# Designing a minibinder against CHCHD7

The target is coiled-coil-helix-coiled-coil-helix domain-containing protein 7 (CHCHD7), from Laurasiatheria.

Target sequence: MPMVARRLRDPDINPCLSESDASTRCMDENNYDRERCSTYFLKYKNCRKFWNSIMVQRRQNGVTPSMPTAAERDEILGSMGKMPY

Starting binder: DVEELVEELEREVLKLQDLIIDLLLADDEKEFEKKFKKFEKIVEIALELIKILEKDPDGLDPWVREFIEKVKEEIKKGEKSVFFAFIRKRKQ

Predicted complex (target, then binder):
């Protein structure tokens, strides 16, 4: 029933939505000049790299879901003291 | 069966989103060509899944039809980003 908002924009499945949106916005605002937007692209990749590493660790430990939900990610980031990406 | 196709389409579109960023960051022609072939293949698979789903549009729940339209938008956005970032700047 409440399924539509979950698919492509579901934060529990896609951890890096805000970084993806920032990258898209930069391209739209800069006439697709990718060199002006590389910092945003790198932040997205670093976000994906970090959460993929957490997902691999959780999978190895038998934790489900292996990709942490949005709430779980907030807890992990809160425990770190510094933003890892 | 419809749910399986939607799940497969969702997975392909999420791969597409990630791959677009890899393409935009590519500095090596060989790496770009390799990833662009993957991009083309993913788009082809996604469009084929959409065609299968749309063969019986009256049998689709409204949320599936809305999801398909959002997927089409994401594919078009991705193709535009790659096209404008690379193809228009090649000739100087």
């Amino acid at each position: 029933m409440p399924m539509v908002a979950r698919r492509l924009r579901d934060p529990d499945i896609n951890p890096c939505l805000s970084e993806s949106d920032a990258s898209t916005r930069c391209m739209d605002e800069n006439n697709y000049d990718r060199e002006r937007c590389s910092t945003y692209f790198l932040k997205y990749k670093n976000c994906r790299k970090f959460w993929n590493s957490i997902m691999v660790q959780r999978r190895q430990n038998g934790v489900t879901p292996s990709m942490p939900t949005a709430a779980e990610r907030d807890e992990i980031l809160g425990s770190m003291g510094k933003m890892p990406y | 069966d419809v749910e399986e196709l939607v799940e497969e389409l969702e997975r392909e579109v999420l791969k597409l989103q990630d791959l677009i960023i890899d393409l935009l960051l590519a500095d090596d022609e060989k790496e770009f060509e390799k990833k662009f072939k993957k991009f083309e293949k993913i788009v082809e698979i996604a469009l084929e899944l959409i065609k299968i789903l749309e063969k019986d549009p009256d049998g689709l729940d409204p949320w599936v039809r809305e999801f398909i339209e959002k997927v089409k938008e994401e594919i078009k956005k991705g193709e535009k980003s790659v096209f404008f970032a690379f193809i228009r700047k090649r000739k100087q």

Every structure here is a prediction, and every verdict on binding is computed from those structures rather than measured.

## Helix 3 and the target's Tyr32

Problem: What does Ser81His, in the binder's helix 3, do?

Solution: It is predicted to strengthen binding. Serine packs only against the target's Tyr32. Histidine keeps that contact, reaches target Thr24 and Met27, and hydrogen-bonds to target Asp28, while binder Lys80 gains a hydrogen bond to Tyr32. A larger ring with polar nitrogens seems to suit this partly greasy, partly charged surface. This design becomes the parent.

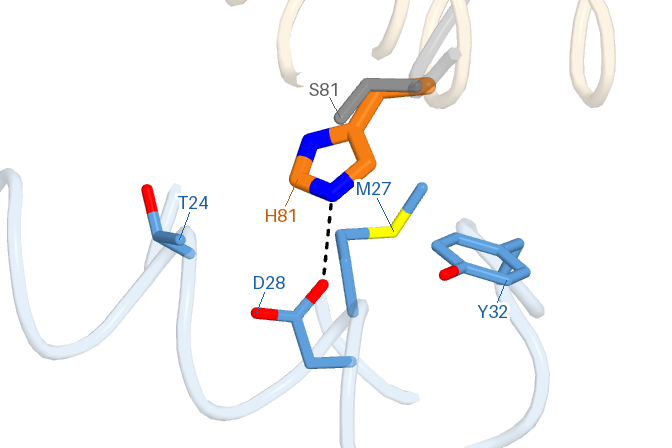
Ser81His beside target Thr24, Met27, Asp28 and Tyr32, with the old side chain gray, the new one orange and target residues blue. These views use one predicted model apiece and draw its polar contacts as dashes; the text counts only contacts that most of the models share.

Problem: How do Val71Tyr, Lys77Tyr and Arg88Lys fare together in helix 3?

Solution: The trio is predicted to weaken binding greatly. In the parent, Val71 grazes target Leu8, Lys77 rests on target Thr24, and Arg88 brushes target Tyr32 and Asp33. The mutant has no reliable pose to inspect. The tyrosines may crowd the interface, but no single mutation can be blamed.

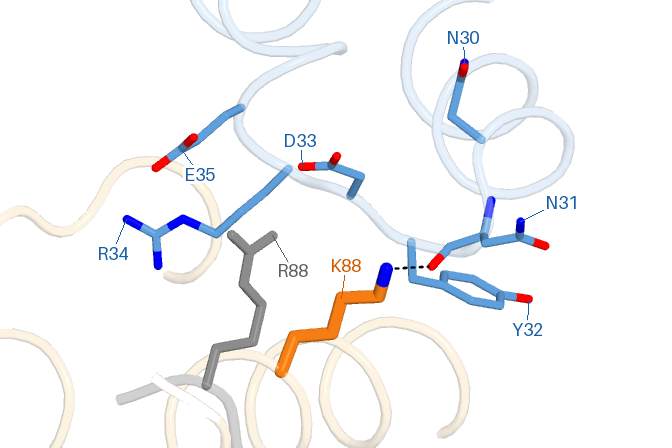
Arg88Lys near target Asn31, Tyr32, Asp33 and Arg34.

Problem: What happens with Phe84Lys, further along helix 3?

Solution: Binding is predicted to weaken. Lysine still lies against the target's Tyr32 and adds a salt bridge to its Asp28, but contacts rearrange on helix 1, where binder Ile21 loses target Lys45. An exposed charge pair is probably poor compensation for an aromatic ring against the tyrosine.

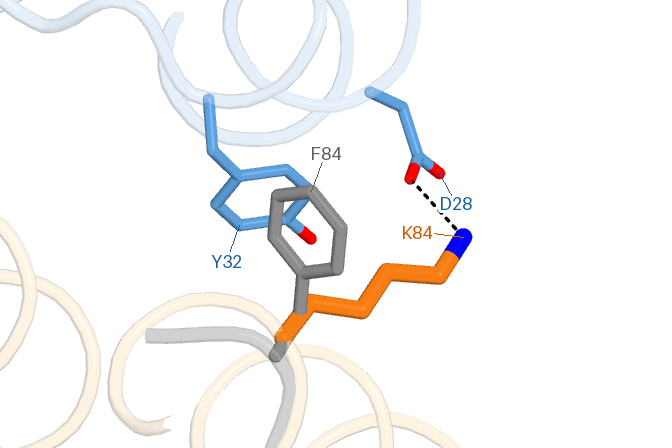
Phe84Lys with target Asp28 and Tyr32, the old binder laid onto the new pose.

Problem: How does Lys77Phe compare with the parent?

Solution: It is predicted to weaken binding sharply. Phenylalanine packs on target Thr24 just as lysine does. Salt bridges appear elsewhere, while hydrogen bonds from binder Ala26 to target Arg34 and from binder Lys80 to target Tyr32 vanish. These exchanges do not explain so large a drop.

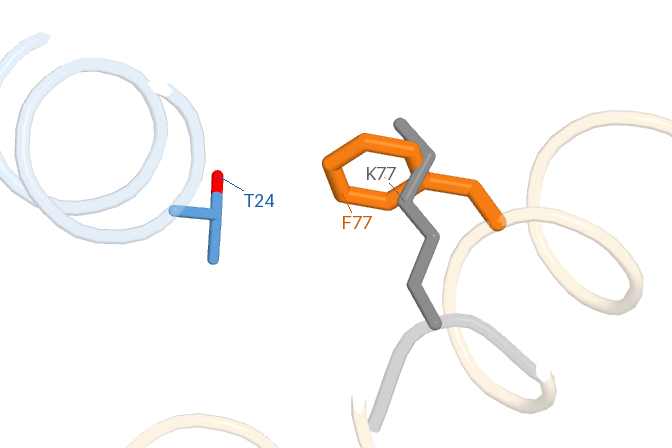
Lys77Phe next to target Thr24.

Problem: What is the effect of Lys80Trp, also in helix 3?

Solution: This mutation is predicted to weaken binding severely. The parent's lysine both packs against and hydrogen-bonds to target Tyr32, whereas tryptophan leaves the complex without a trustworthy pose. A bulky, rigid ring may fit poorly where a flexible polar chain sits.

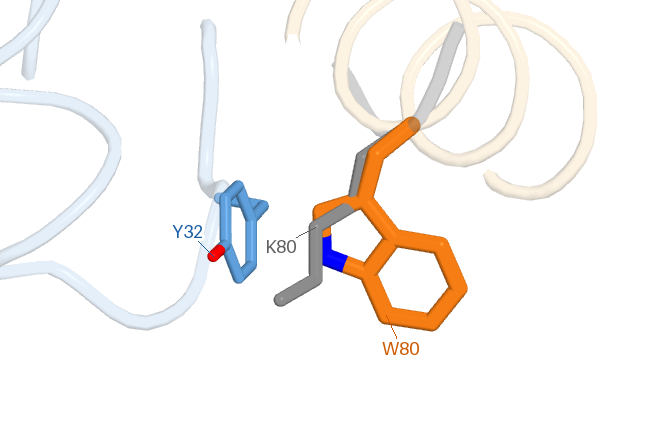
Lys80Trp next to target Tyr32.

## Along helix 1

Problem: What comes of combining Glu10Tyr and Asp18Asn in helix 1 with Glu66Gln in helix 3?

Solution: Together they are predicted to weaken binding. Position 10 gives up its packing and salt bridge with target Arg7 and only skims target Asp12. Position 66 loses target Val4. Asn18 hydrogen-bonds to target Tyr44 and Arg48, which the aspartate hardly reaches. Each mutation removes a negative charge and the whole pose shifts, so their effects cannot be separated.

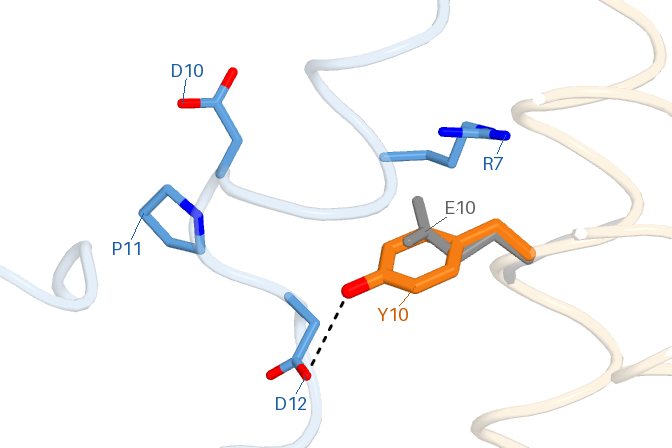
Glu10Tyr with target Arg7, Asp10, Pro11 and Asp12, the old binder laid onto the new pose.

Problem: What does Glu7Arg do near the start of helix 1?

Solution: The charge reversal is predicted to weaken binding by a wide margin. The binder's glutamate only brushes the target's Arg7, and the new arginine finds no lasting partner. Far away, binder His81 loses target Met27. The glutamate may offer longer-range attraction to the target's arginine-rich N-terminal loop.

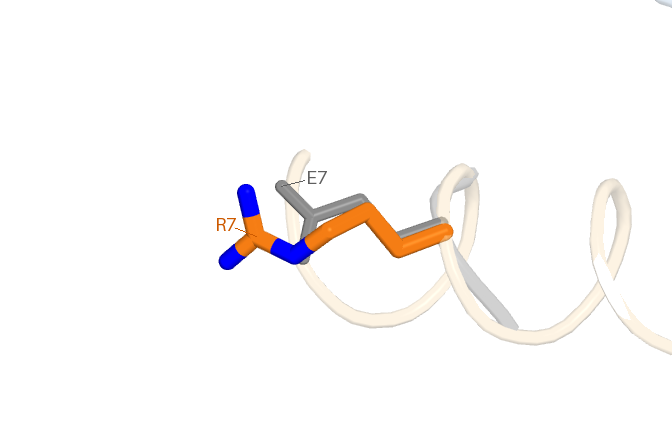
Glu7Arg, with the old binder laid onto the new pose and no target residue close enough to draw.

Problem: And Glu7Tyr, an uncharged residue at the same position?

Solution: It too is predicted to weaken binding greatly. Tyrosine makes no stable target contact, the pose moves, and binder Glu10 stops packing on target Arg7. Since both positive and neutral replacements suffer, losing the glutamate is a likelier cause than repulsion alone.

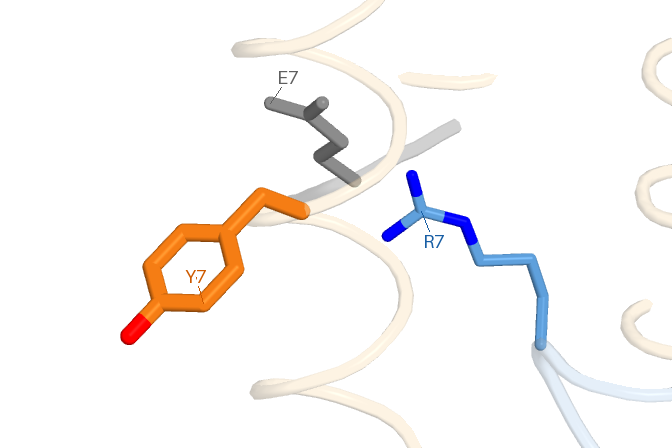
Glu7Tyr near target Arg7.

Problem: How does Leu24Lys, toward the end of helix 1, fare?

Solution: Here binding is predicted to weaken drastically. Leucine packs on target Met27 and Phe41, and its backbone hydrogen-bonds to target Arg34. With lysine, no dependable pose emerges. Placing a charge in this hydrophobic patch, close to an arginine, is probably costly.

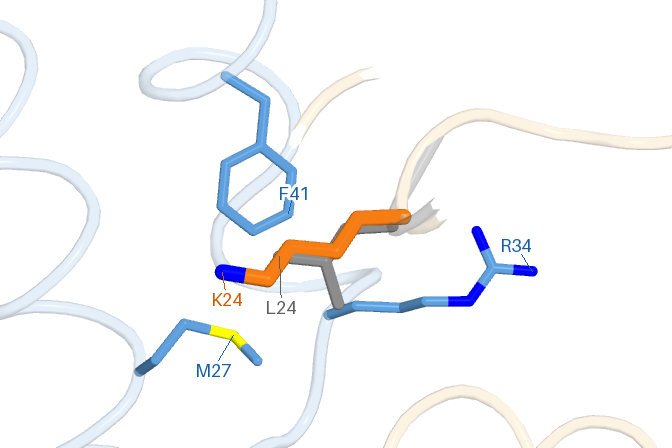
Leu24Lys among target Met27, Arg34 and Phe41.

Problem: What about Gln17Asp and Leu24Phe in helix 1, with Phe67Ile in helix 3?

Solution: This combination is predicted to strengthen binding. Gln17 hardly meets the target, whereas Asp17 forms a salt bridge with target Arg9 and packs on target Ser20. Phe24 keeps leucine's contacts and adds target Tyr32, plausibly filling the hydrophobic patch better. Ile67 retreats from target Arg7 and Leu8, on which phenylalanine packs. Credit cannot be assigned to any one mutation, and all three pass into the new parent.

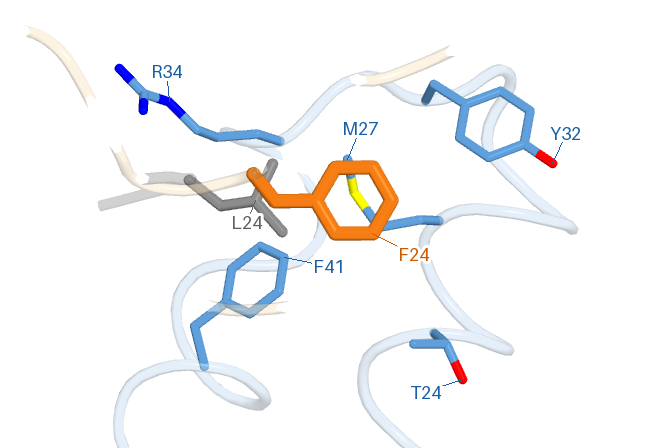
Leu24Phe among target Thr24, Met27, Tyr32, Arg34 and Phe41.

## Facing the target's helices

Problem: What follows from Ala26Phe, in the loop after helix 1, plus Lys80Glu and Arg88His?

Solution: The set is predicted to weaken binding heavily. Phe26 makes a backbone hydrogen bond to target Arg34, which alanine only grazes in this parent. His88 leaves that same arginine, a like-charged neighbour for Arg88, for target Asn31 and Tyr32. Position 80 stays in faint contact with Tyr32. These contacts do not account for the loss, though Glu80 might be repelled by nearby target Asp28.

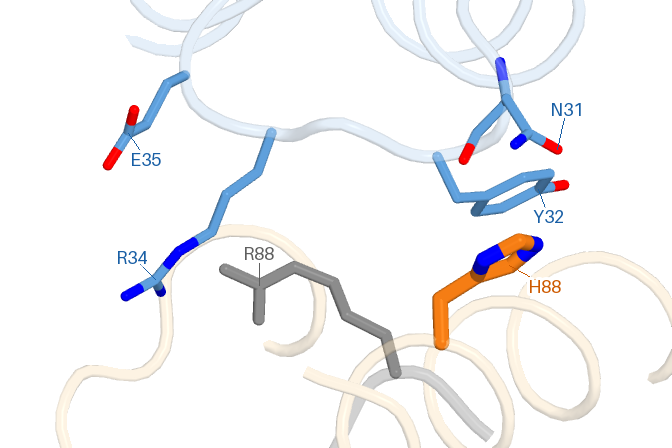
Arg88His near target Asn31, Tyr32, Arg34 and Glu35.

Problem: How do Glu3Gln and Ile21Met in helix 1 fare alongside Lys80Phe?

Solution: They are predicted to weaken binding substantially. Position 3 loses its slight touch on target Arg7. Met21 keeps target Ser23, Phe41 and Tyr44 but drops Ser20, and Phe80 only skims target Tyr32. Binder His81 switches its hydrogen bond from target Asp28 to Tyr32. The cause is unclear, although every design lacking Lys80 has fared much worse than its parent.

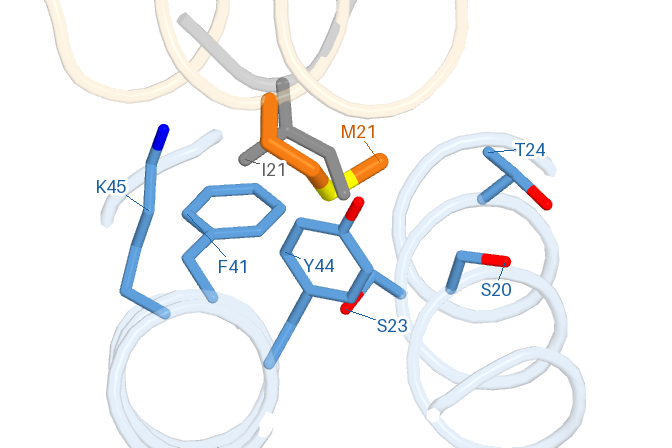
Ile21Met among target Ser20, Ser23, Phe41 and Tyr44.

Problem: What does Asp18Val do in the middle of helix 1?

Solution: It is predicted to weaken binding. In this parent, aspartate hydrogen-bonds to target Tyr44 and forms a salt bridge with target Lys45. Valine can do neither and merely packs on target Arg48. This basic, polar patch appears to prefer an acidic partner.

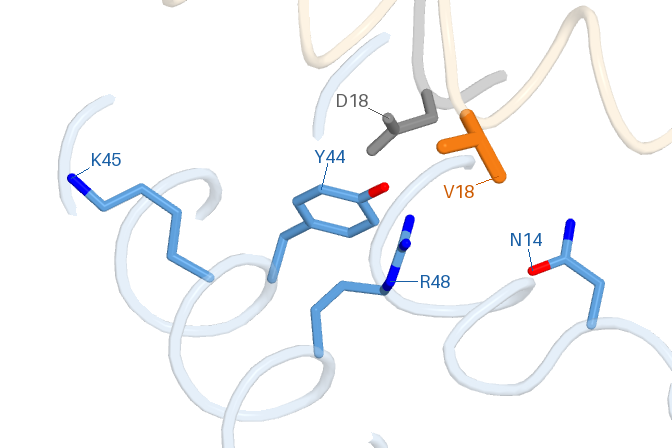
Asp18Val facing target Tyr44, Lys45 and Arg48.

Problem: What happens when Asp18Pro joins Glu66Ile and Glu74Leu in helix 3?

Solution: Binding is predicted to weaken steeply, and no credible pose remains. The mutations remove Asp18's polar contacts and Glu74's salt bridge with target Arg9, while Glu66 has no regular partner to lose. Proline may also distort helix 1, but this trial cannot separate the causes.

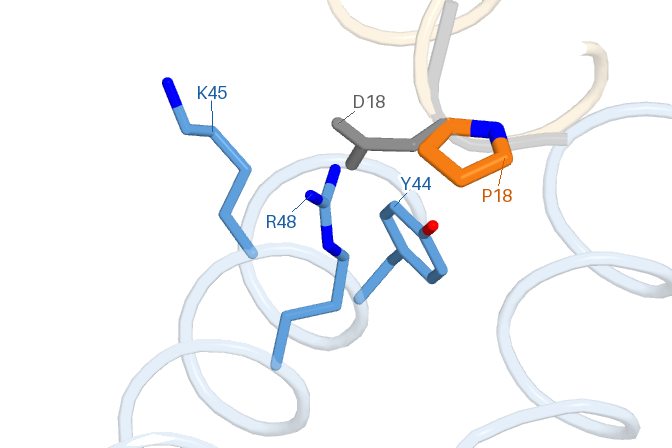
Asp18Pro facing target Tyr44, Lys45 and Arg48.

## The target's N-terminal loop

Problem: How does Glu74Arg fare by itself?

Solution: This mutation is predicted to weaken binding. The glutamate's salt bridge with target Arg9 disappears, and arginine settles on nothing in its place. Binder Asp17 also stops packing on target Ser20. Replacing an attractive charge with a repulsive one is the likely cost.

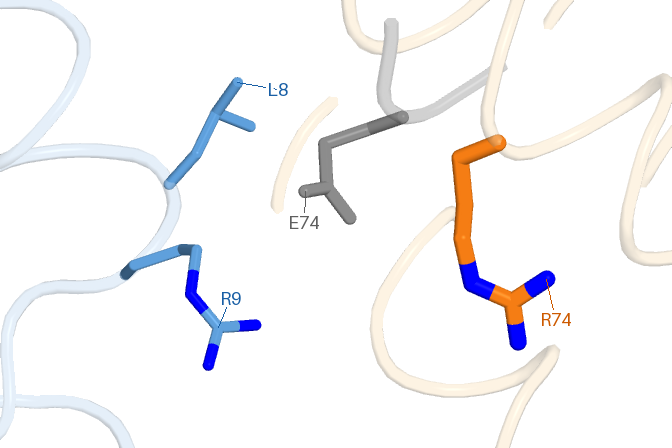
Glu74Arg near target Leu8 and Arg9.

Problem: What is the effect of Glu10Val in helix 1?

Solution: Valine is predicted to strengthen binding. It gives up glutamate's packing and salt bridge with target Arg7 but stays on target Leu8. Binder Arg11 now packs on target Ile13, and binder Leu14 on target Arg9 and Ile13. A compact hydrophobic residue may let the loop settle against helix 1, as the bulky tyrosine tried earlier might not. That seems to outweigh the loss of binder Asp18's bridge to target Lys45 and binder His81's bond to target Asp28. The mutation is carried forward.

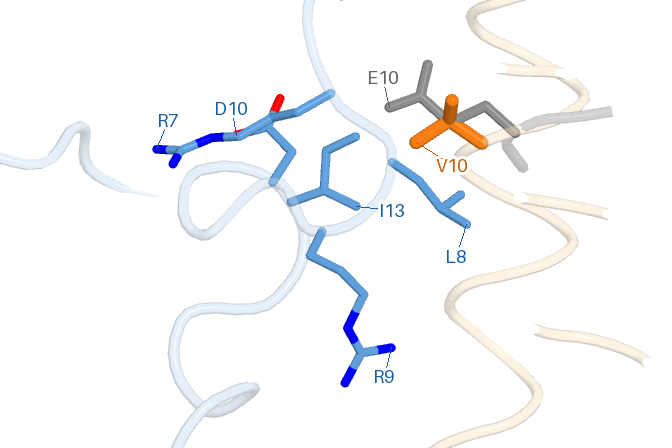
Glu10Val beside target Arg7, Leu8, Arg9 and Ile13.

Problem: What does Val71Ala do in helix 3?

Solution: Trimming this side chain is predicted to weaken binding greatly. Valine packs on target Leu8, which alanine scarcely reaches. Binder Arg11 and Leu14 also lose their packing on target Ile13 and Arg9, although binder Asp18 regains target Lys45. Val71 probably helps hold Leu8, and with it the loop, in place.

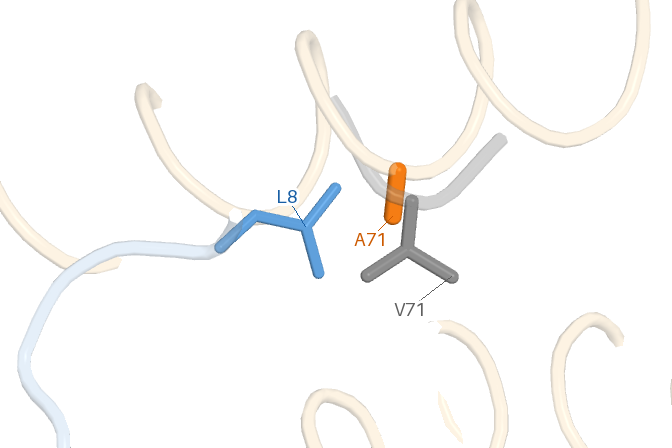
Val71Ala next to target Leu8.

## What this target wants

The best design carries Glu10Val, Gln17Asp, Leu24Phe, Phe67Ile and Ser81His. It is predicted to bind far more strongly than the starting binder, with a confidently modelled interface.

Final binder: DVEELVEELVREVLKLDDLIIDLFLADDEKEFEKKFKKFEKIVEIALELIKILEKDPDGLDPWVREIIEKVKEEIKKGEKHVFFAFIRKRKQ

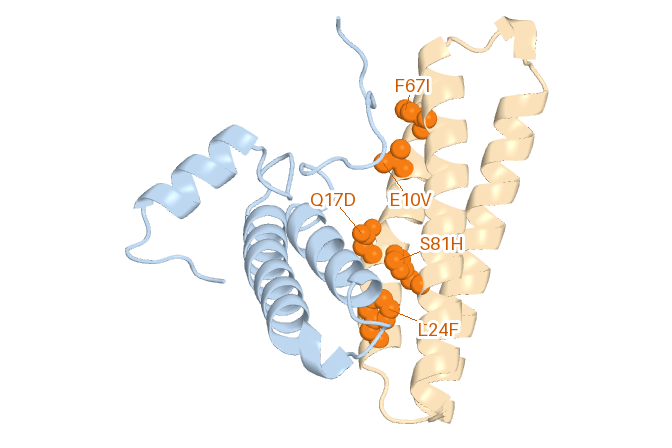
The final complex, with the target pale blue, the binder pale orange and side chains that differ from the start as orange spheres.

The predictions favor hydrophobic packing in two regions. At the target's N-terminal loop, binder Val10, Val13 and Val71 gather around Leu8, while binder Leu14 lies against Ile13. At the target's helices, binder Ile21, Phe24 and Leu25 cover Phe41, with Phe24 also reaching Met27 and Tyr32. An aromatic residue at binder position 84 and histidine at 81 complete the contact around Tyr32.

Around these regions, the models favor acids opposite the target's basic residues: binder Asp17 and Glu74 at Arg9, Asp18 at Arg48, Asp22 at Lys45, and Asp27 at Arg34, which also bonds to the backbone at binder positions 24 to 26. Binder Glu7 is worth keeping despite its minimal contact, as is Lys80, which ends up paired with target Asp28.

The predictions disfavor lysine at binder positions 24 and 84, large aromatics at 77 and 80, loss of the acids at 7, 18 and 74, and shrinking Val71. They do not reward every salt bridge: at position 10, a small hydrophobic side chain is favored over the charge pair.